# A minibinder on an exposed strand of a Bacteroidota protein

The surface covered by this binder is an extended stretch of target chain, with a short β-strand at its centre, loops at either end and a helix nearby. It belongs to a predicted peptidoglycan domain-containing protein from Bacteroidota, and the sequence may represent only one domain.

Target sequence: MKRLLLFLIVFICNTSKAADFEKYFPHLLKAEGILFTIVQYDRGGATKFGVTFQTYRIACNKSIALVCDKNRDGKLTSVDLSMTTQKDIKPIYKFMYWKQAKAHEIKNQAVAEVITDILVNCGPGRGNIHLKAIQGLVGAKRDGVLGSETVKKINQANSKKLYTKIYNYRASYYKKIGVGSQRKFLRGWINRIVNLKKIHLHEKYV

Starting binder, 67 residues: MEVYQIINDEGDERVEMRAYQEPDGARRIVLTRWHRGRLVDEERQRSPRPLTLEALLKIHDEFKRRQ

The predicted pose of the binder on its target:
């Protein structure tokens, strides 16, 4: 009797009902790095942890990032971004990307991560094309909004098959845009999804 | 692993600074000047302690001004 109740509590606590942002964040940082870059005389030309100053300003204005005026000069500038830590950046990725991808409601860790990673690396695309493509892969309405119907269909899909479809979609997209003057970026874009897949296979998420 | 990169790109001249964090806590700084895409000057420095962005910008600006 006592072991059955304890087993049920432990089972509930140890089973992942939804994907875990804390597992994704180190994979994301590995891809984005820790480099602070600033291009002088280019407004908004600063980046740290893969976060642009424009994204940082939006996060601060929405109170997603809580301690934004890092040097306490009463202004929000690239100096503040340069002073951020991984701890400061984490809520930006969690609330502006992970939550926007509905990844906190997706059961399979690898599927949640690759959907989020599309938003991080590519954005939603013109007219939300990437979100609409994901909806099409699961047979949801292609309205470009990851609502409860879309999440339900993602969670009902075979995760290994869905993962492969998303991977192939993303690879095909990069090959389509990685032409002409953009060809020099194609290898890096493909390497990103290959490296993330290696992590997902190693961790047995798929 | 780079920690900081400062870029000034004006016409035919590009000046860059890269600051790398070393395992012992030191900073390795590499300054480069490029003329029409060709490397024309390079300076390496080592700071025993981390430098602020303001200090790095000052080092970069001093290098940029040197002929």
């Amino acid at each position: 009797m006592k072991r059955l109740l304890l087993f049920l509590i432990v089972f509930i606590c140890n089973t992942s009902k939804a994907a875990d942002f804390e597992k994704y964040f180190p994979h994301l940082l590995k891809a984005e790095g820790i480099l602070f870059t600033i291009v002088q005389y280019d407004r908004g030309g600063a980046t740290k942890f893969g976060v642009t100053f424009q994204t940082y300003r939006i996060a601060c204005n929405k109170s997603i990032a809580l301690v934004c005026d890092k040097n306490r000069d009463g202004k929000l500038t690239s100096v503040d971004l340069s002073m951020t830590t991984q701890k400061d950046i984490k809520p930006i990725y969690k609330f502006m990307y992970w939550k926007q991808a509905k990844a906190h409601e997706i059961k399979n860790q690898a599927v949640a991560e690759v959907i989020t990673d599309i938003l991080v690396n590519c954005g939603p695309g013109r007219g939300n094309i990437h979100l609409k493509a994901i909806q099409g892969l699961v047979g949801a309405k292609r309205d470009g909004v990851l609502g409860s119907e879309t999440v339900k269909k993602i969670n009902q899909a075979n995760s290994k098959k869905l993962y492969t479809k998303i991977y192939n979609y993303r690879a095909s997209y990069y090959k389509k845009i990685g032409v002409g003057s953009q060809r020099k970026f194609l290898r890096g874009w493909i390497n990103r999804i290959v490296n993330l897949k290696k992590i997902h296979l190693h961790e047995k998420y798929v | 692993m780079e920690v900081y990169q400062i870029i000034n790109d004006e016409g035919d001249e590009r000046v860059e600074m890269r600051a790398y964090q070393e395992p012992d806590g030191a900073r390795r700084i590499v300054l480069t000047r490029w003329h029409r895409g060709r490397l024309v000057d390079e300076e390496r420095q080592r700071s025993p302690r981390p430098l602020t962005l303001e200090a790095l910008l000052k080092i970069h600006d001093e290098f940029k001004r040197r002929q």

The binder's first strand runs along target residues Ile34 to Tyr41, pairing through backbone hydrogen bonds with Phe36, Ile38 and Gln40. The binder's helix reaches target Val79 and Ser82. Each variant makes one change to the baseline, the best design so far. All structures and binding effects here are computed estimates, which only experiment could confirm.

## 1. Q5I

Binder Gln5 pairs its backbone with target Phe36 and Ile38, and both packs against and hydrogen-bonds to Thr37. With isoleucine here, computed binding goes down, and the binder can no longer be placed reliably. A branched, nonpolar side chain may suit this site less well than flexible, polar glutamine.

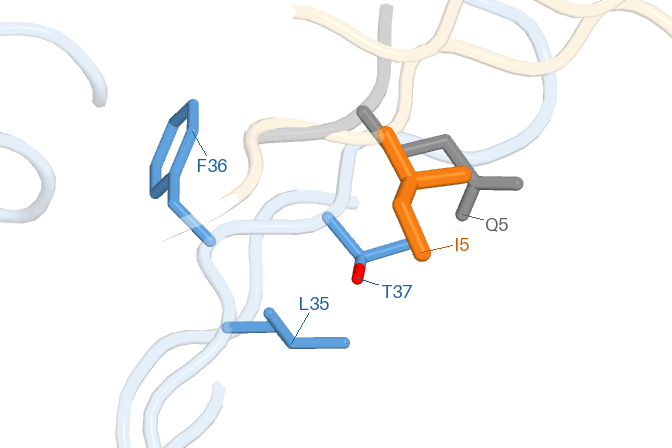
Q5I near target Leu35, Phe36 and Thr37, with the old side chain gray, the new one orange and target residues blue. Throughout, dashed lines are the polar contacts of just the one model drawn; some don't hold up in repeat predictions, and the text doesn't count them.

## 2. L53I

Leu53, in the binder's helix, rests against target Phe36, Val79 and Ser82. Changing it to isoleucine lowers predicted affinity and leaves the binding geometry uncertain. The two residues are isomers, so shape probably matters: isoleucine branches closer to the backbone, which helices tolerate less well.

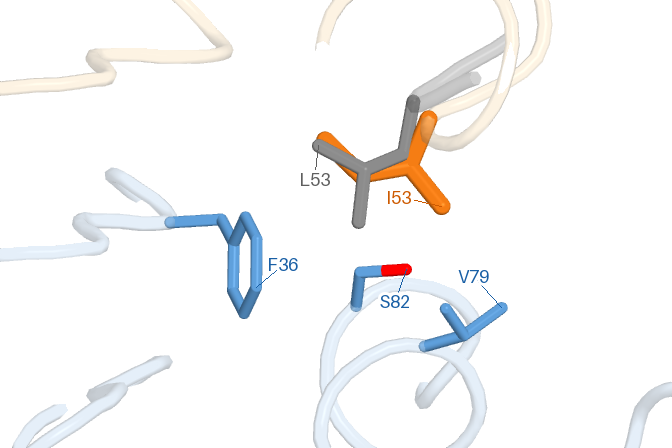
L53I with target Phe36, Val79 and Ser82.

## 3. I7W

Binder Ile7 packs against target Val39 while its backbone pairs with Ile38 and Gln40. Tryptophan in its place is expected to hurt, and no dependable complex emerges. The large indole may be hard to accommodate without disturbing the paired strands.

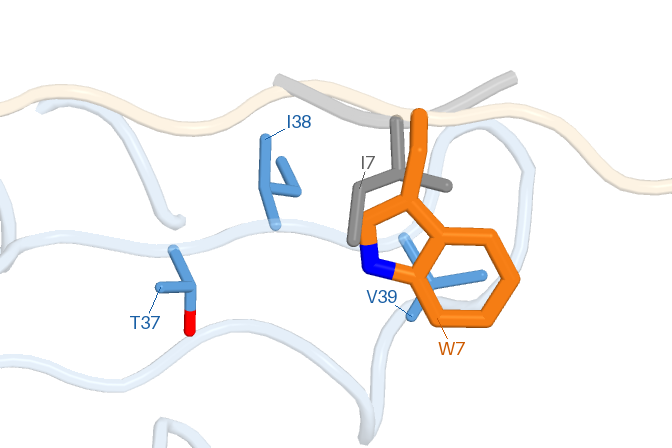
I7W beside target Thr37, Ile38 and Val39.

## 4. E2L

Binder Glu2 lies against target Leu35. When it becomes leucine, the modelled interaction gets stronger. Leu2 touches the same residue, so the gain probably comes from a better chemical match, with hydrocarbon replacing a charged group beside a nonpolar partner. E2L enters the baseline.

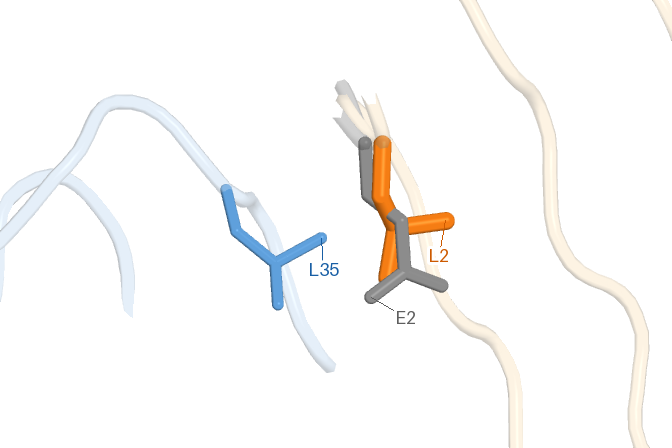
E2L next to target Leu35.

## 5. D9Y

Binder Asp9 has no persistent contact with the target. On substituting tyrosine, predicted affinity is lower. Tyr9 reaches target Val39, but binder Gln5 loses its hydrogen bond to Thr37, and binder Ile6 and His60 both lose contact with Gln40. The ring seems to find its partner at the expense of the surrounding fit.

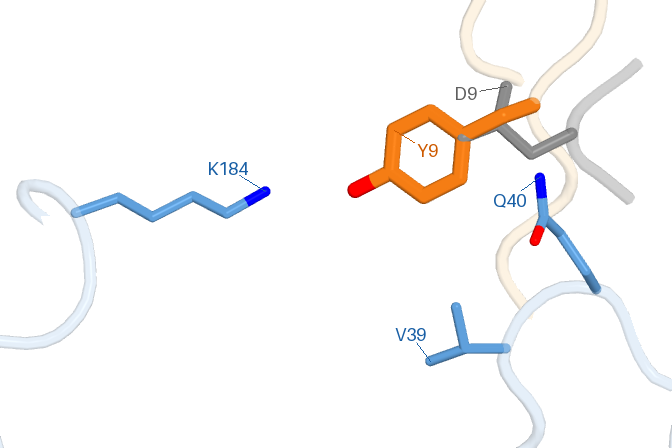
D9Y with target Val39, Gln40 and Lys184.

## 6. Y4F

Binder Tyr4 packs against target Phe36, and phenylalanine removes only its hydroxyl. Computed binding falls sharply, with no trustworthy placement of the binder. The hydroxyl may support the binder's fold or the local polar environment, but the ring's contact with Phe36 does not explain so large a loss.

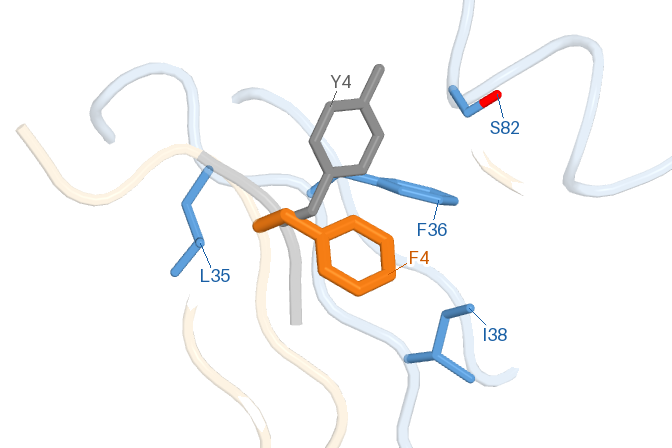
Y4F among target Leu35, Phe36, Ile38 and Ser82.

## 7. R27M

Arg27, on the binder's third strand, makes no lasting target contact. Replacing it with methionine leaves predicted affinity essentially unchanged. Met27 also stays clear of the target, which probably explains why the lost charge matters little. The baseline keeps arginine.

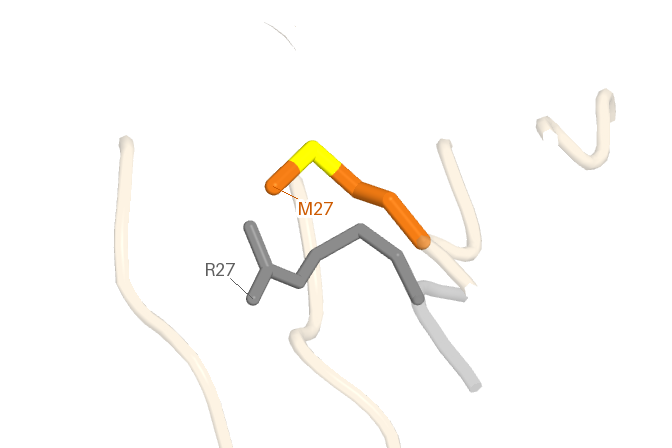
R27M, with no target residue close enough to be drawn.

## 8. L57Y

Leu57, in the binder's helix, only grazes target Gln40. With tyrosine at this position, the modelled interaction gets weaker and the arrangement of the complex becomes doubtful. A longer, rigid side chain may crowd the interface or upset the binder's own packing.

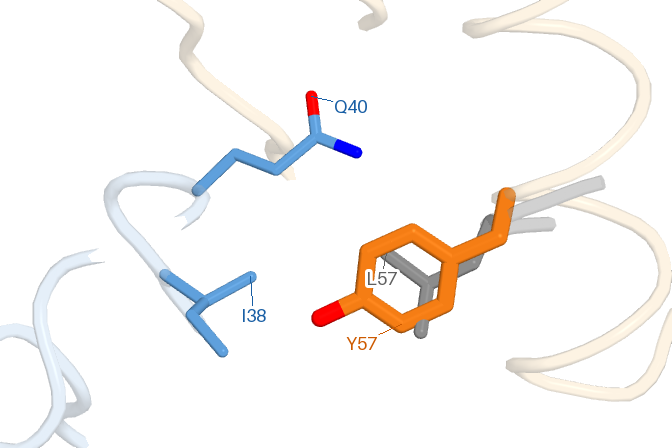
L57Y near target Ile38 and Gln40.

## 9. L53V

Binder Leu53, which contacts target Phe36, Val79 and Ser82, is shortened to valine. Computed binding goes down. Val53 retains Phe36 and Ser82 but misses Val79, and binder Gln5 loses its packing and hydrogen bond with Thr37. Valine, which branches early like isoleucine, apparently cannot span this patch.

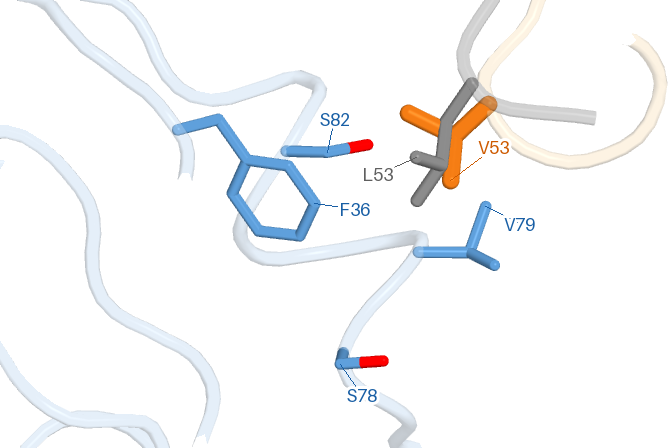
L53V facing target Phe36, Ser78, Val79 and Ser82.

## 10. D61T

Asp61, in the binder's helix, hydrogen-bonds to target Gln40. With threonine, predicted affinity stays about level. Thr61 merely brushes Tyr41, and Gln40 also loses its packing with binder Ile6 and its hydrogen bond with binder His60. These contacts seem to contribute little net energy, perhaps because water can replace the polar ones. Asp61 stays.

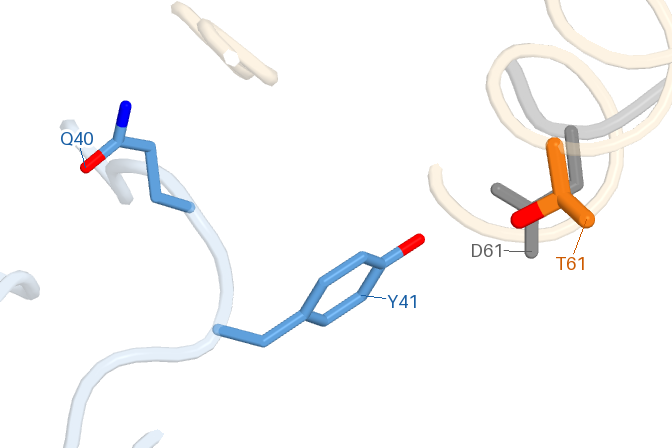
D61T with target Gln40 and Tyr41.

## 11. E54K

Glu54, also in the binder's helix, lightly touches target Asn71 and Val79. Reversing its charge with lysine makes little difference to computed binding. Lys54 has no stable target contact, suggesting that neither the negative charge nor those glancing contacts matter much. The change is not retained.

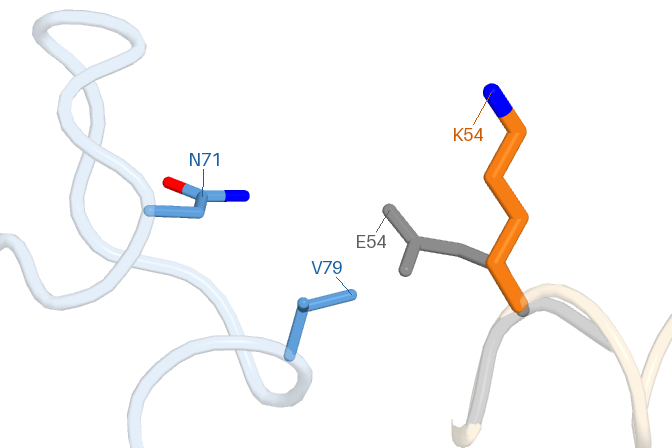
E54K near target Asn71 and Val79.

## 12. N8F

In the current baseline, binder Asn8 packs against target Tyr41. With phenylalanine, predicted affinity is higher. Phe8 keeps that partner, probably offering its ring a broader nonpolar surface than the small amide can. Binder Asp61 loses its hydrogen bond to Gln40, which already looked dispensable in variant 10. The baseline now carries E2L and N8F.

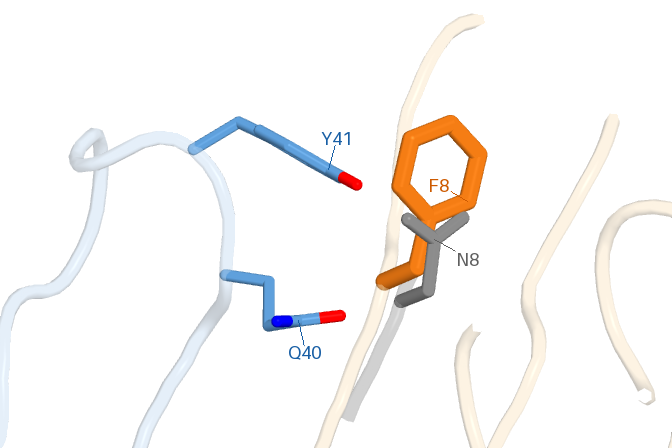
N8F beside target Gln40 and Tyr41.

## 13. V3F

Binder Val3 hydrogen-bonds to target Phe36, backbone to backbone. Enlarging it to phenylalanine weakens the modelled interaction. The pairing survives and Phe3 adds packing against Ile34, so the contacts do not account for the loss. Valine's strong preference for β-strands may be worth more than the added surface.

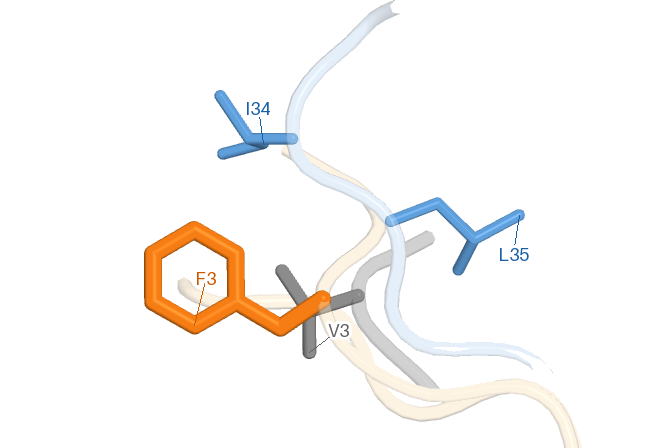
V3F with target Ile34 and Leu35.

## 14. E54W

Binder Glu54, which now packs against target Val79, becomes tryptophan. The change is expected to hurt binding. Despite its size, Trp54 finds no consistent partner on the target. Lysine also lacks contact here and is tolerated in the earlier baseline, so the rigid bulk of the ring is a likelier cause than lost contact or charge.

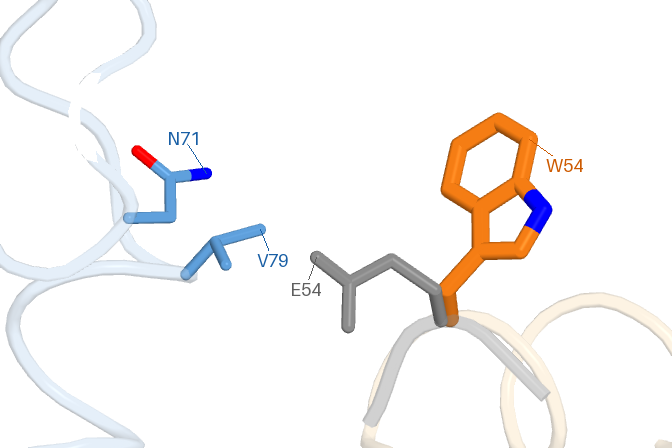
E54W near target Asn71 and Val79.

## 15. E10F

Binder Glu10 makes only marginal contact with target Tyr41. With phenylalanine in its place, computed binding goes down. Phe10 settles against neither Tyr41 nor any other target residue, so the change probably trades a well-solvated side chain for an exposed hydrophobic one.

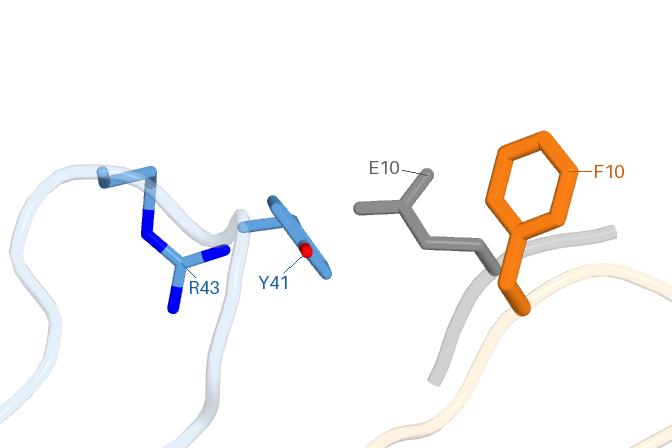
E10F with target Tyr41 and Arg43.

## 16. H60N

His60, in the binder's helix, hydrogen-bonds to target Gln40. Predicted affinity is lower with asparagine, and the shorter side chain makes no regular target contact. The missing bond may contribute, but variant 10 loses it without evident cost. Histidine may therefore also matter for packing or helix stability.

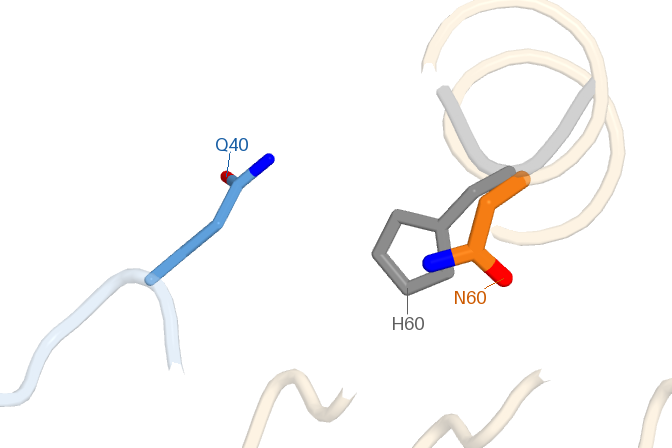
H60N next to target Gln40.

## 17. L53I

Binder Leu53, still against target Phe36, Val79 and Ser82, is changed to isoleucine in the baseline carrying E2L and N8F. The modelled interaction gets weaker, as in variant 2. This time the contacts can be read: Ile53 holds Phe36 and Val79 but loses Ser82. Neither β-branched replacement seems able to cover the patch as leucine does.

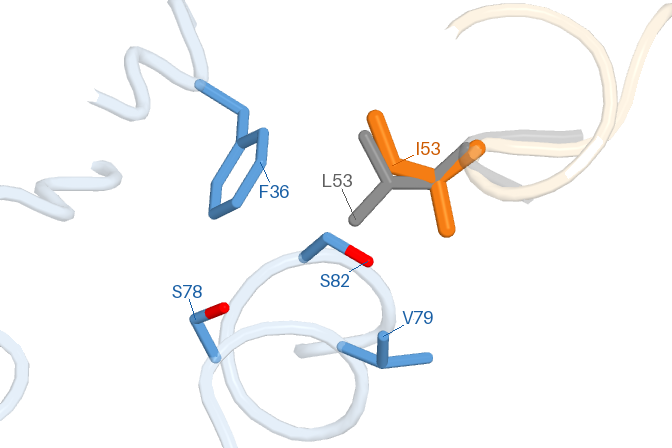
L53I facing target Phe36, Ser78, Val79 and Ser82.

## 18. D9Y

Binder Asp9, still without a regular target partner, becomes tyrosine, now with Phe8 as its neighbour. Computed binding goes up by a large margin. Tyr9 packs against target Tyr41 and makes a hydrogen bond to Gln40 involving the backbone. Binder Phe8 gains packing on Ile38, while binder Gln5 and Ile6 lose theirs on Thr37 and Ile38, respectively.

The only sequence difference from variant 5 is N8F, so the predicted value of Tyr9 depends on its neighbour. Phe8 plausibly helps seat this end of the strand so that the tyrosine meets Tyr41 instead of Val39. D9Y is kept.

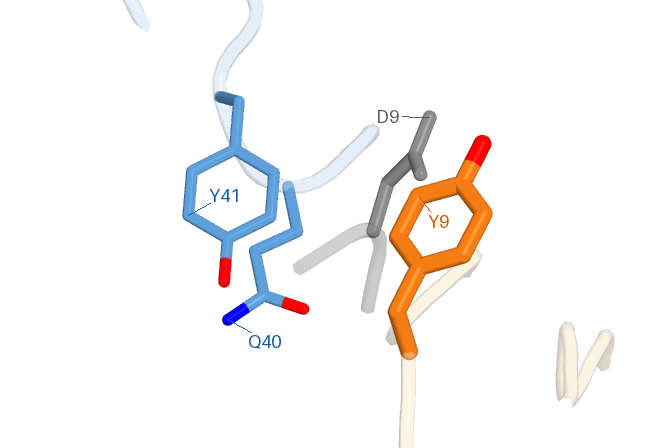
D9Y with target Gln40 and Tyr41.

## The final design

Variant 18 is the best design overall. It combines E2L, N8F and D9Y, its modelled interface is well defined, and its predicted affinity is far higher than that of the starting binder.

Final sequence: MLVYQIIFYEGDERVEMRAYQEPDGARRIVLTRWHRGRLVDEERQRSPRPLTLEALLKIHDEFKRRQ

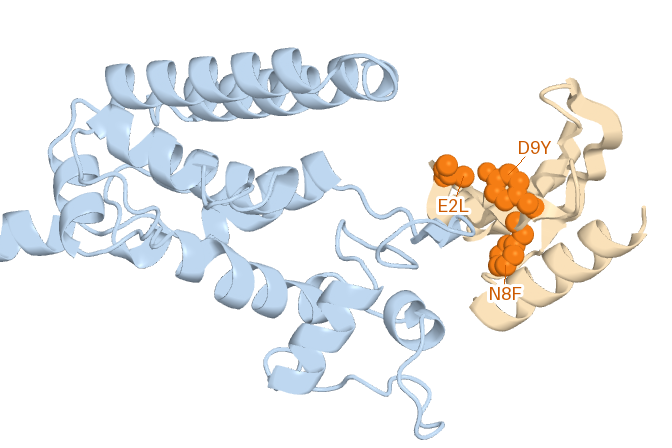
The whole final complex, with the target pale blue, the binder pale orange and side chains that differ from the start as orange spheres.

## What this target wants from a binder

The predictions favor a binder strand whose backbone, at positions 3, 5 and 7, pairs with target Phe36, Ile38 and Gln40. Valine, glutamine and isoleucine are preferred there over the replacements tried, although Gln5 no longer bonds to Thr37 in the final model.

At one end of the strand, binder Met1 covers target Ile34, and leucine at position 2 suits Leu35. At the other, the predictions favor adjacent aromatic residues: binder Phe8 against Ile38 and Gln40, and Tyr9 against Tyr41, the latter helping only with Phe8 present. Target Phe36 is best served by binder Tyr4, hydroxyl included, and by Leu53, which also reaches Val79 and Ser82.

In the binder's helix, histidine is favored over asparagine at position 60, while Lys54 and Thr61 are tolerated. The computed results argue against β-branching at position 53 and against the aromatic replacements tried at 3, 7, 10, 54 and 57. Added hydrophobic surface is expected to help only where it meets a suitable partner and fits with its neighbours.